# Reshaping a nanobody against a Shewanella TPR protein

The target is a TPR repeat-containing protein from Shewanella sp. HN-41, possibly just one domain of it. The binding site is mostly helical and mixes hydrophobic and polar side chains.

Target sequence: MFIKSEQFFDAKLALKELCHLSPRYLTKLAHLEFLTGDSLAAVNTYNEYLSQFGEDIHAWIALANVFIRLGAIESAQIALNYVLSVEPDNKQATTLLSSLS

Starting nanobody: QVQLQESGGGLVQAGGSLRLSCAASGNISSLPFVGWYRQAPGKERELVAGIFRGGSTLYADSVKGRFTISRDNAKNTVYLQMNSLKPEDTAVYYCAVIVMSGGEISELLMYWGQGTQVTVSS

Co-folded model of the target and the binder:
């Protein structure tokens, strides 16, 4: 299966404009950047989002996944350990963290 | 680099109060999360209280109603007011922050203070 790059490029442009109107679209932009292989952009976009919505544990987990793809294991662990400090029974974070060691 | 300095720990009788302070070298109001953690002898480090950039807070169940986290942006300091202290609150208390380090490869960094001892005698 393959993903058409033109559809993702147009979606990225639309989401960038929406982010000027509402920062809540930042997670959607970051996810699309991740899906299209622009992992460094995804990190920066998740960081911008989390600087405003740091309580969103789903976004911290998503950021951890981006760091894993980048091979930034220590940063992934920091994000996942933060999730577990806030939500100790989070199974997704537990599973991801155990897979890194 | 963010440097954190805790103060306000000490020995107190059960039922007493202490106020911990965490002074930061960087702009603490721009950080997405500032937290107080504690580690009791023989136990894992645990989050006690946290304050998010937007001002919302969270607390461990074991301290709800007794502890209050607050931030003074003018003094670049986060406080933990601890009331109705119990012997099980005895621990080393750490202030911690998460920052995004800029550069060629972005990364998360976690900075910890050196810790301050809180001892609650029965």
């Amino acid at each position: 299966m393959f993903i058409k790059s033109e559809q993702f490029f147009d979606a990225k442009l639309a989401l960038k404009e929406l982010c000027h109107l509402s920062p809540r679209y930042l997670t959607k932009l970051a996810h699309l950047e991740f899906l299209t292989g622009d992992s460094l952009a995804a990190v920066n976009t998740y960081n911008e989002y989390l600087s405003q919505f740091g309580e969103d544990i789903h976004a911290w987990i998503a950021l951890a996944n981006v760091f894993i793809r980048l091979g930034a294991i220590e940063s992934a662990q920091i994000a996942l350990n933060y999730v577990l400090s806030v939500e100790p029974d989070n199974k997704q974070a537990t599973t991801l963290l155990s897979s890194l060691s | 680099q963010v440097q954190l300095q805790e103060s306000g720990g000490g020995l107190v009788q059960a039922g007493g109060s202490l106020r911990l302070s965490c002074a930061a070298s960087g702009n603490i109001s721009s950080l997405p999360f500032v937290g107080w953690y504690r580690q009791a002898p023989g136990k894992e480090r645990e989050l006690v209280a946290g304050i998010f950039r937007g001002g919302s807070t969270l607390y461990a169940d074991s301290v709800k109603g007794r502890f209050t986290i607050s931030r003074d942006n003018a003094k670049n300091t986060v406080y933990l007011q601890m009331n109705s202290l119990k012997p099980e609150d005895t621990a080393v208390y750490y202030c911690a922050v998460i920052v995004m380090s800029g550069g060629e490869i972005s990364e998360l960094l976690m900075y910890w203070g050196q810790g301050t001892q809180v001892t609650v005698s029965s």

Residues are numbered sequentially along each chain, rather than by an antibody scheme. Every structure and binding verdict here comes from computation, not experiment. Each variant is built on, and compared with, the best design so far, called the reference.

## R53Q+S106Y

True or false: R53Q+S106Y boosts predicted affinity? False, it goes down. In the reference, CDR2's Arg53 hydrogen-bonds to target Ser51, while CDR3's Ser106 touches target Val43 and hydrogen-bonds to Asn44. The variant has no reliable pose, and either the shorter glutamine or the bulky tyrosine could be responsible.

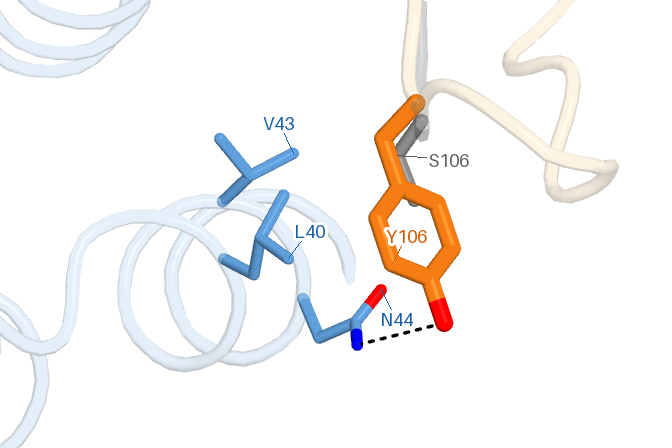
S106Y near target Leu40, Val43 and Asn44, with the old side chain grey, the new orange and the target's residues blue. These views use one predicted model apiece and draw its polar contacts as dashes; the text counts only contacts that most of the models share.

## I98L+S106L

Does I98L+S106L favour binding or disfavour it? The prediction strongly favours it, and this becomes the reference. In CDR3, Leu98 keeps isoleucine's contacts with target Trp60 and Tyr82 but drops Ile78. Leu106 trades serine's hydrogen bond for packing against target Val43 and Asn44, plausibly burying more greasy surface. This pair alone cannot apportion the credit.

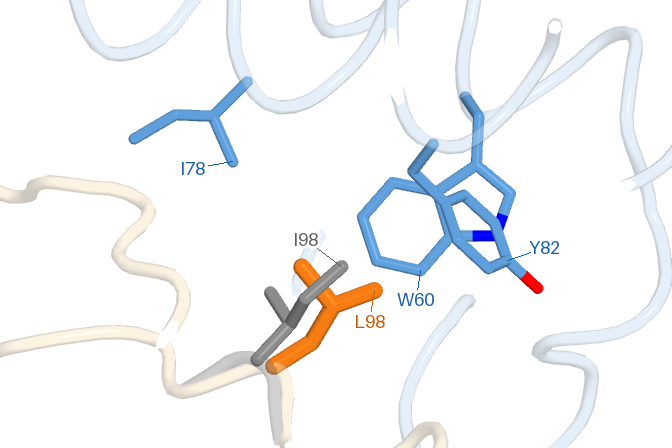
I98L with target Trp60, Ile78 and Tyr82.

## L98I

Is the interaction likely to be reinforced by L98I? No, it is predicted to be badly undermined. Leu98 rests against target Trp60 and Tyr82, and restoring isoleucine leaves no convincing pose. Leucine therefore matters in this background, perhaps because it branches further from the backbone.

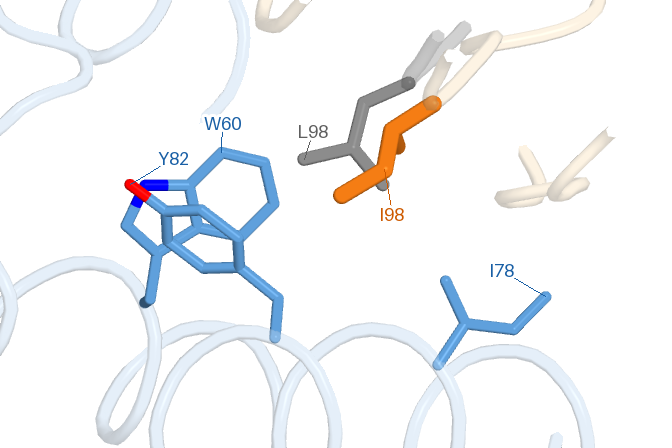
L98I with target Trp60, Ile78 and Tyr82.

## F33D+S56E

What does F33D+S56E do to binding? It sharply disfavours it in the model, and no dependable pose emerges. CDR1's Phe33 lies against target Tyr82, and CDR2's Ser56 grazes target Glu55. Replacing an aromatic ring with a charge could hurt, as could bringing two acids together.

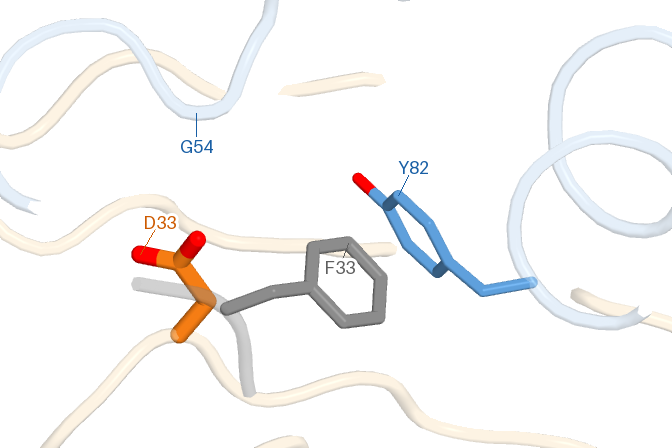
F33D, overlaid on the reference pose, with target Gly54 and Tyr82.

## F33L+L98F+M100R

Does F33L+L98F+M100R help or hurt? It hurts predicted binding badly, leaving the pose uncertain. Binder Phe33 and Leu98 both meet target Tyr82, and CDR3's Met100 meets target Asn47. Two reshaped side chains and a new charge arrive together, so none can be singled out.

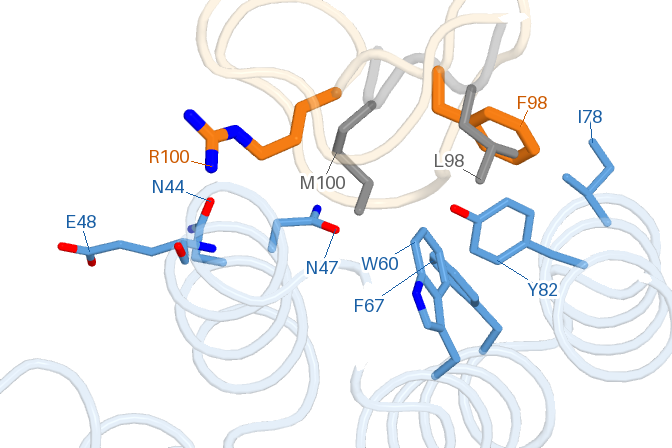
M100R and L98F with target Asn44, Asn47, Glu48, Trp60, Phe67, Ile78 and Tyr82.

## S56T

Which way does affinity move with S56T? Downward, by prediction. Serine and threonine both just brush target Glu55, so the contacts do not explain the drop.

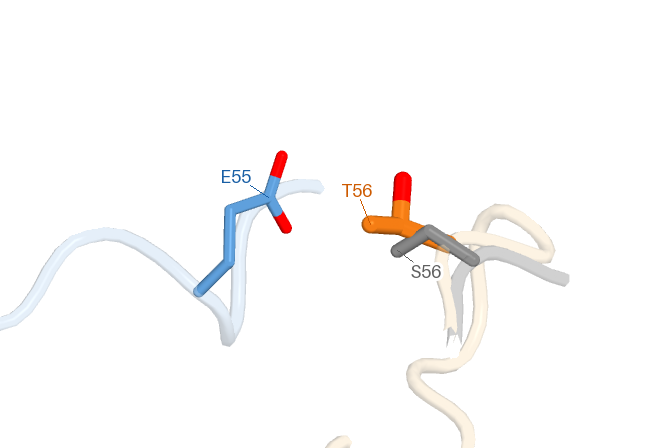
S56T beside target Glu55.

## P32S+F52L

True or false: P32S+F52L raises affinity? False, the computed affinity falls steeply. CDR1's Pro32 sits against target Trp60, and CDR2's Phe52 covers target Gly54 and Glu55. The variant cannot be placed with confidence, possibly because both substitutions remove nonpolar surface.

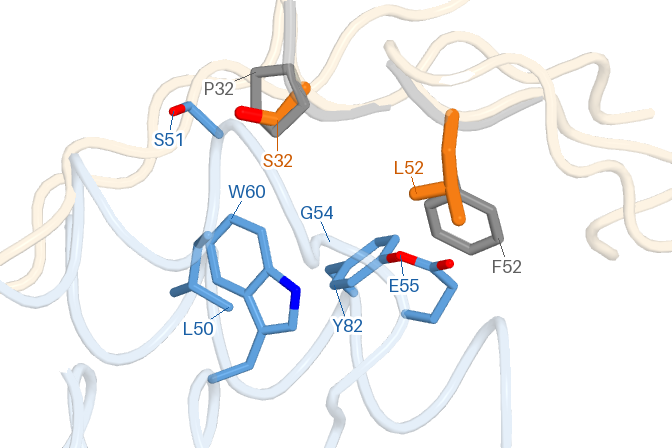
F52L and P32S, overlaid on the reference pose, with target Leu50, Ser51, Gly54, Glu55, Trp60 and Tyr82.

## S56N

Does S56N favour binding or disfavour it? Neither, the model suggests, so the reference stays. Asn56 turns a glancing contact with target Glu55 into a hydrogen bond, and binder Met100 picks up target Phe67. An exposed hydrogen bond may gain little because water already satisfies both partners.

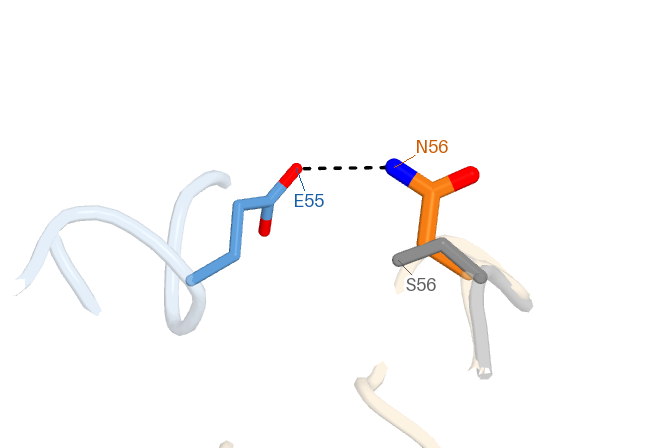
S56N beside target Glu55.

## R53K+L108F+L109I

Is R53K+L108F+L109I likely to reinforce the interaction? No, it is expected to weaken it severely, with no credible pose. CDR3's Leu108 nestles among target Trp60, Phe67, Ser75, Ile78 and Ala79, and its backbone hydrogen-bonds to Ser75. Phenylalanine may crowd that pocket. However, the variant also changes binder Arg53, which bonds to target Ser51, and Leu109, which skims target Ile78.

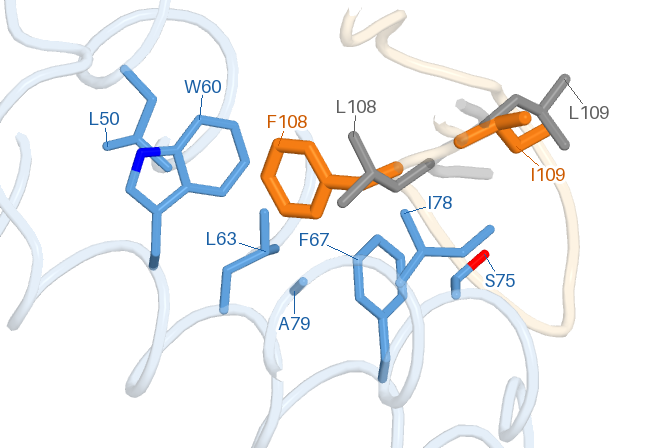
L108F and L109I, overlaid on the reference pose, with target Leu50, Trp60, Leu63, Phe67, Ser75, Ile78 and Ala79.

## L58V

How does L58V affect binding? It disfavours it in the prediction. CDR2's Leu58 packs against target Val86, which the shorter valine hardly reaches. Binder Met100 gains target Phe67, apparently without making up the difference.

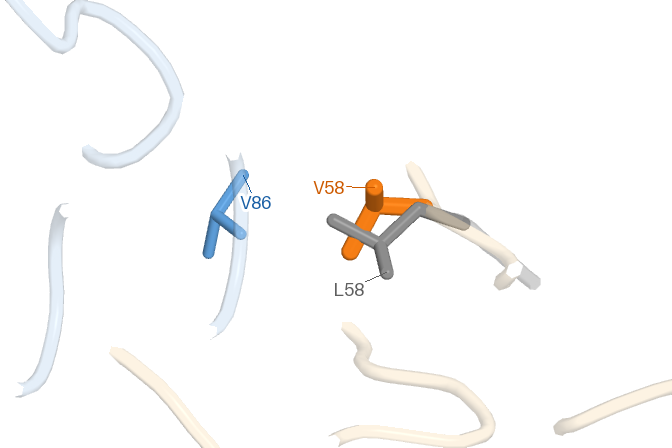
L58V beside target Val86.

## F33N+F52L

Does F33N+F52L help or hurt? It hurts modelled binding greatly, and the pose becomes unreliable. The binder loses the ring against target Tyr82 and the ring over target Gly54 and Glu55. Broad aromatic faces may suit these spots, though the two losses cannot be separated.

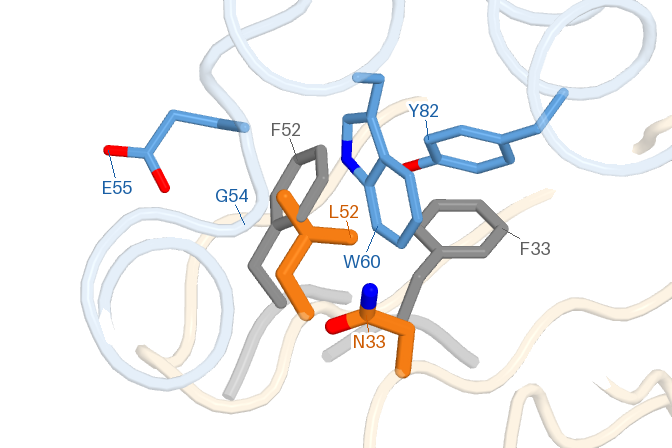
F52L and F33N with target Gly54, Glu55, Trp60 and Tyr82.

## P32L

Which direction does affinity take with P32L? Sharply upward in the model, making this the new reference. Leu32 keeps proline's contact with target Trp60 and also reaches Ser51, probably filling space left empty before. Elsewhere, binder Phe52 gains target Tyr82, Met100 gains Phe67, and Ile105 gains Leu40, suggesting a snugger overall fit.

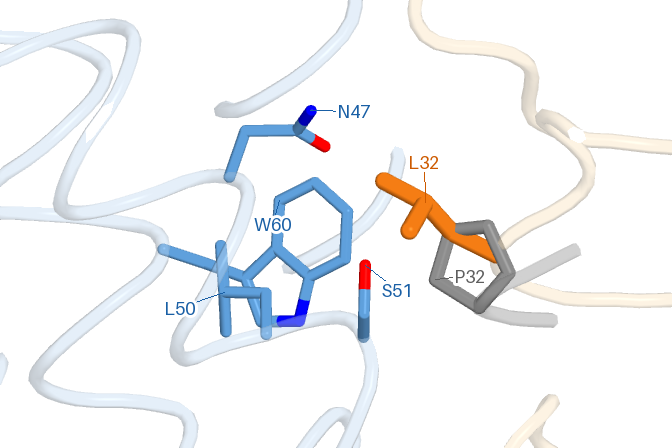
P32L with target Asn47, Leu50, Ser51 and Trp60.

## L98I+M100F

True or false: L98I+M100F boosts affinity? False, predicted affinity declines. Ile98 adds target Ile78 to its Trp60 and Tyr82 contacts, while Phe100 keeps target Asn47 but swaps Phe67 for Leu63. Binder Leu32 gains target Leu50, and Met110 gains Ile78. In the framework, though, Tyr37 loses its hydrogen bond and packing with target Ser85, and Leu47 loses Val86. The binder may have shifted.

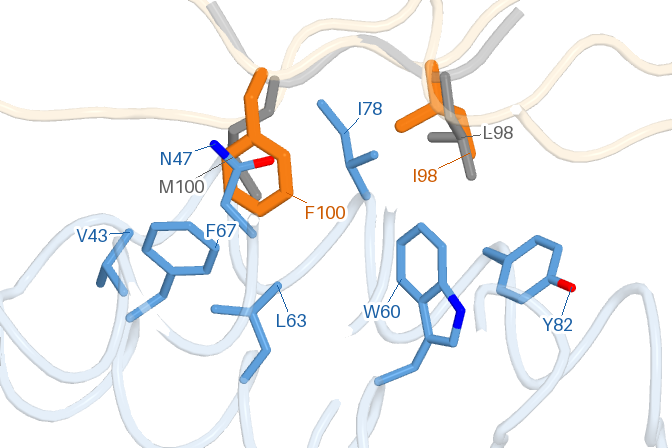
M100F and L98I with target Val43, Asn47, Trp60, Leu63, Phe67, Ile78 and Tyr82.

## L108N

Does L108N favour binding or disfavour it? The computation strongly disfavours it and yields no trustworthy pose. Asparagine is close to leucine in size, so the likely problem is its polar amide in the pocket lined by target Trp60, Phe67, Ile78 and Ala79.

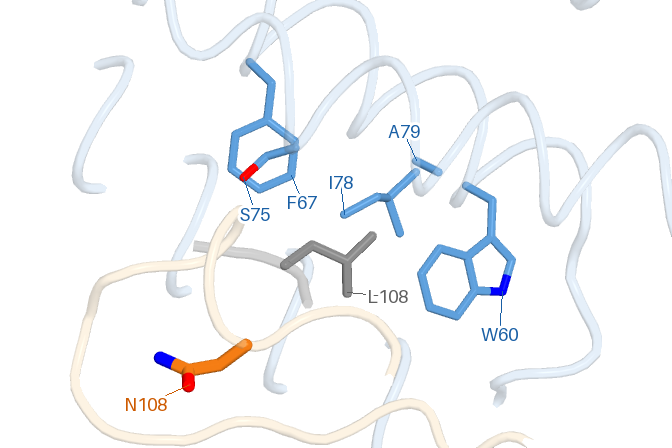
L108N, overlaid on the reference pose, with target Trp60, Phe67, Ser75, Ile78 and Ala79.

## S56T+L108D

Is the interaction likely to be reinforced by S56T+L108D? No, it is predicted to suffer greatly, and the pose is unresolved. Binder Ser56 hydrogen-bonds to target Glu55 in the current reference, and threonine has already proved a liability there. Aspartate at 108 would also bury a charge in the greasy pocket, which is probably costly.

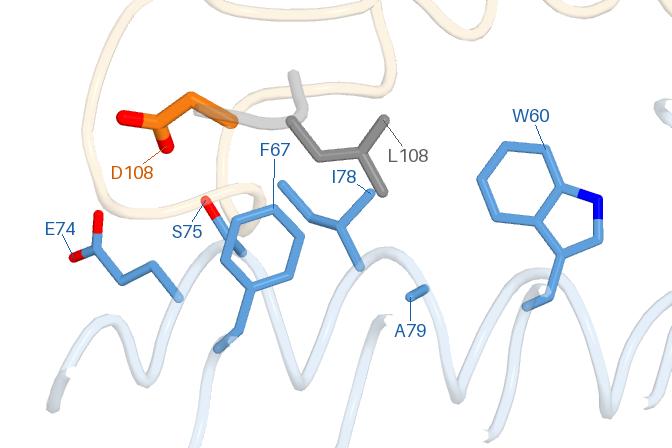
L108D, overlaid on the reference pose, with target Trp60, Phe67, Glu74, Ser75, Ile78 and Ala79.

## M100F

What does M100F alone do to binding? It heavily disfavours it in the model. The ring again keeps target Asn47 and exchanges Phe67 for Leu63, so flexible methionine may fit this surface better. The drop is larger than with L98I alongside, a sign that position 98's effect depends on its neighbours.

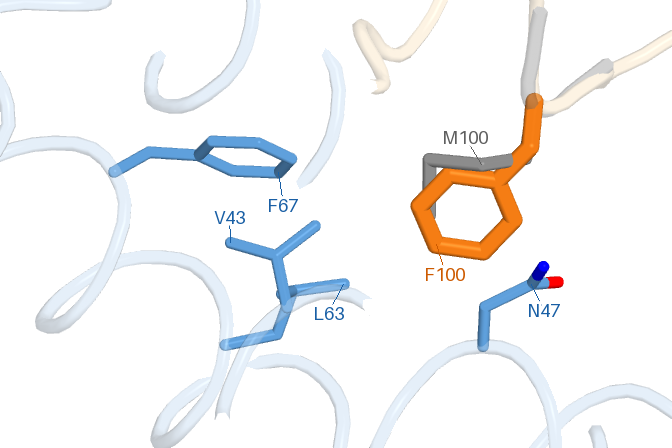
M100F with target Val43, Asn47, Leu63 and Phe67.

## L32F+F33V

Does L32F+F33V help or hurt? It hurts predicted binding considerably. Phe32 adds target Asn47 and Leu50 to leucine's Ser51 and Trp60, and Val33 still touches target Tyr82. Yet binder Leu58 loses target Val86, and Ile105 loses Leu40. Moving the bulk along CDR1 may loosen both edges of the interface.

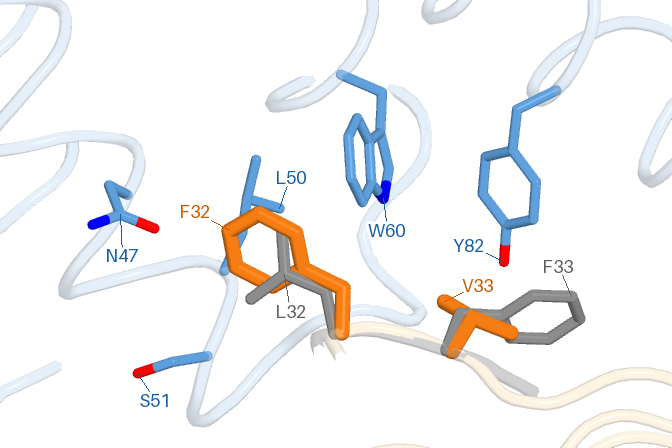
L32F and F33V with target Asn47, Leu50, Ser51, Trp60 and Tyr82.

## L32S

Where does affinity go with L32S? Far downward, by prediction. Serine gives up leucine's packing on target Ser51 and Trp60 and makes no lasting contact. Binder Arg53 gains a hydrogen bond to target Ser51, which seems a poor substitute.

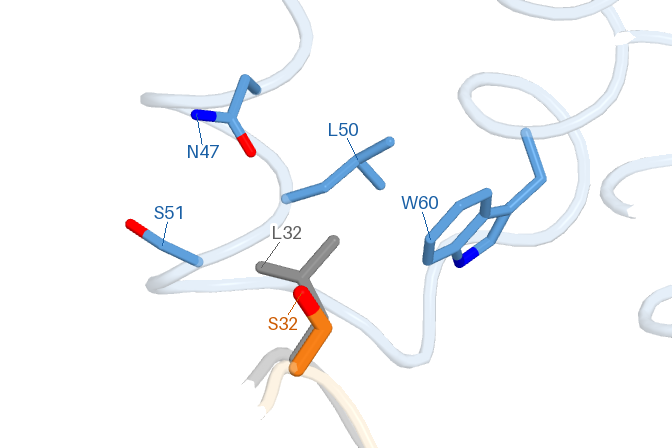
L32S with target Asn47, Leu50, Ser51 and Trp60.

## S101R+E107R+M110Q

True or false: S101R+E107R+M110Q increases affinity? True, predicted affinity goes up, and this becomes the reference. In CDR3, Arg101 makes no steady contact, just like the serine before it. Arg107 packs against target Ala72 where glutamate only grazed Ser75, and Gln110 sits more firmly on target Ile78 than methionine did.

Binder Gly54 gains a backbone-to-backbone hydrogen bond with target Ser51, and Met100 gains Leu63, while binder Tyr37 loses target Ser85 and Leu47 loses Val86. Closer loop packing may outweigh the framework losses, but no single substitution can claim the gain.

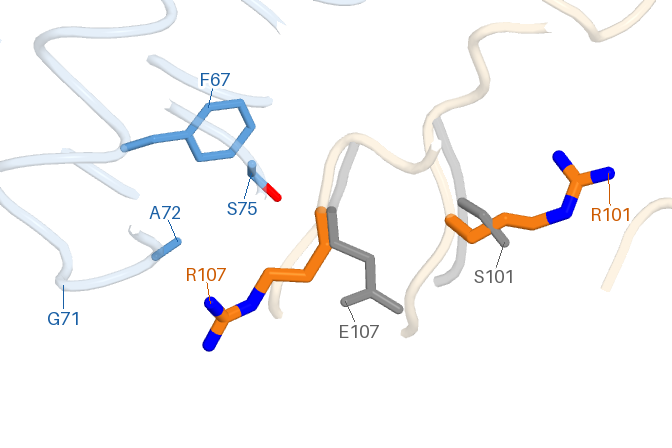
E107R and S101R with target Phe67, Gly71, Ala72 and Ser75.

## What this target wants

The best design carries P32L+I98L+S101R+S106L+E107R+M110Q. It has a confidently modelled interface and is predicted to bind far better than the starting nanobody.

Final sequence: QVQLQESGGGLVQAGGSLRLSCAASGNISSLLFVGWYRQAPGKERELVAGIFRGGSTLYADSVKGRFTISRDNAKNTVYLQMNSLKPEDTAVYYCAVLVMRGGEILRLLQYWGQGTQVTVSS

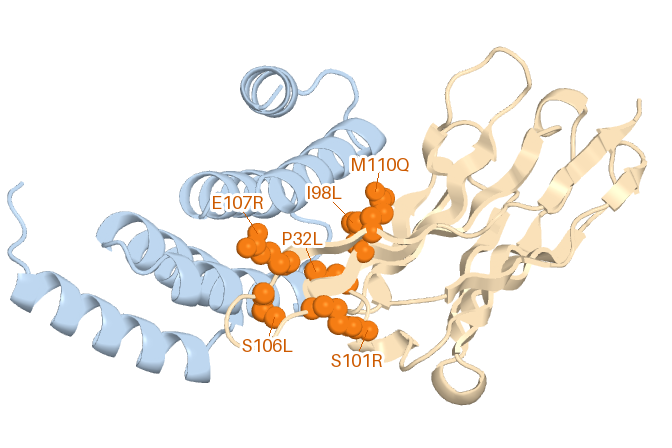
The final complex, with the target pale blue, the binder pale orange and the side chains changed from the start as orange spheres.

The predictions favour medium-sized hydrophobic side chains around target Trp60. Binder Leu32 spans Ser51 and Trp60, Leu98 bridges Trp60 and Tyr82, and Leu108 fills the pocket beside Phe67 while its backbone bonds to Ser75. Flexible Met100 suits the target's Asn47, Leu63 and Phe67 patch.

Other preferences rest only on combined substitutions: aromatic rings at binder 33 and 52 near target Tyr82, Arg53 at Ser51, Leu106 over Val43 and Asn44, and the Arg101, Arg107 and Gln110 trio. At binder 56, serine and asparagine fare about equally.

The models argue against polar side chains at binder 32 or 108, phenylalanine at 100, threonine at 56 and valine at 58, and generally against isoleucine at 98. Extra contacts or hydrogen bonds alone do not guarantee a better prediction, and well-fitted hydrophobic packing appears to matter more.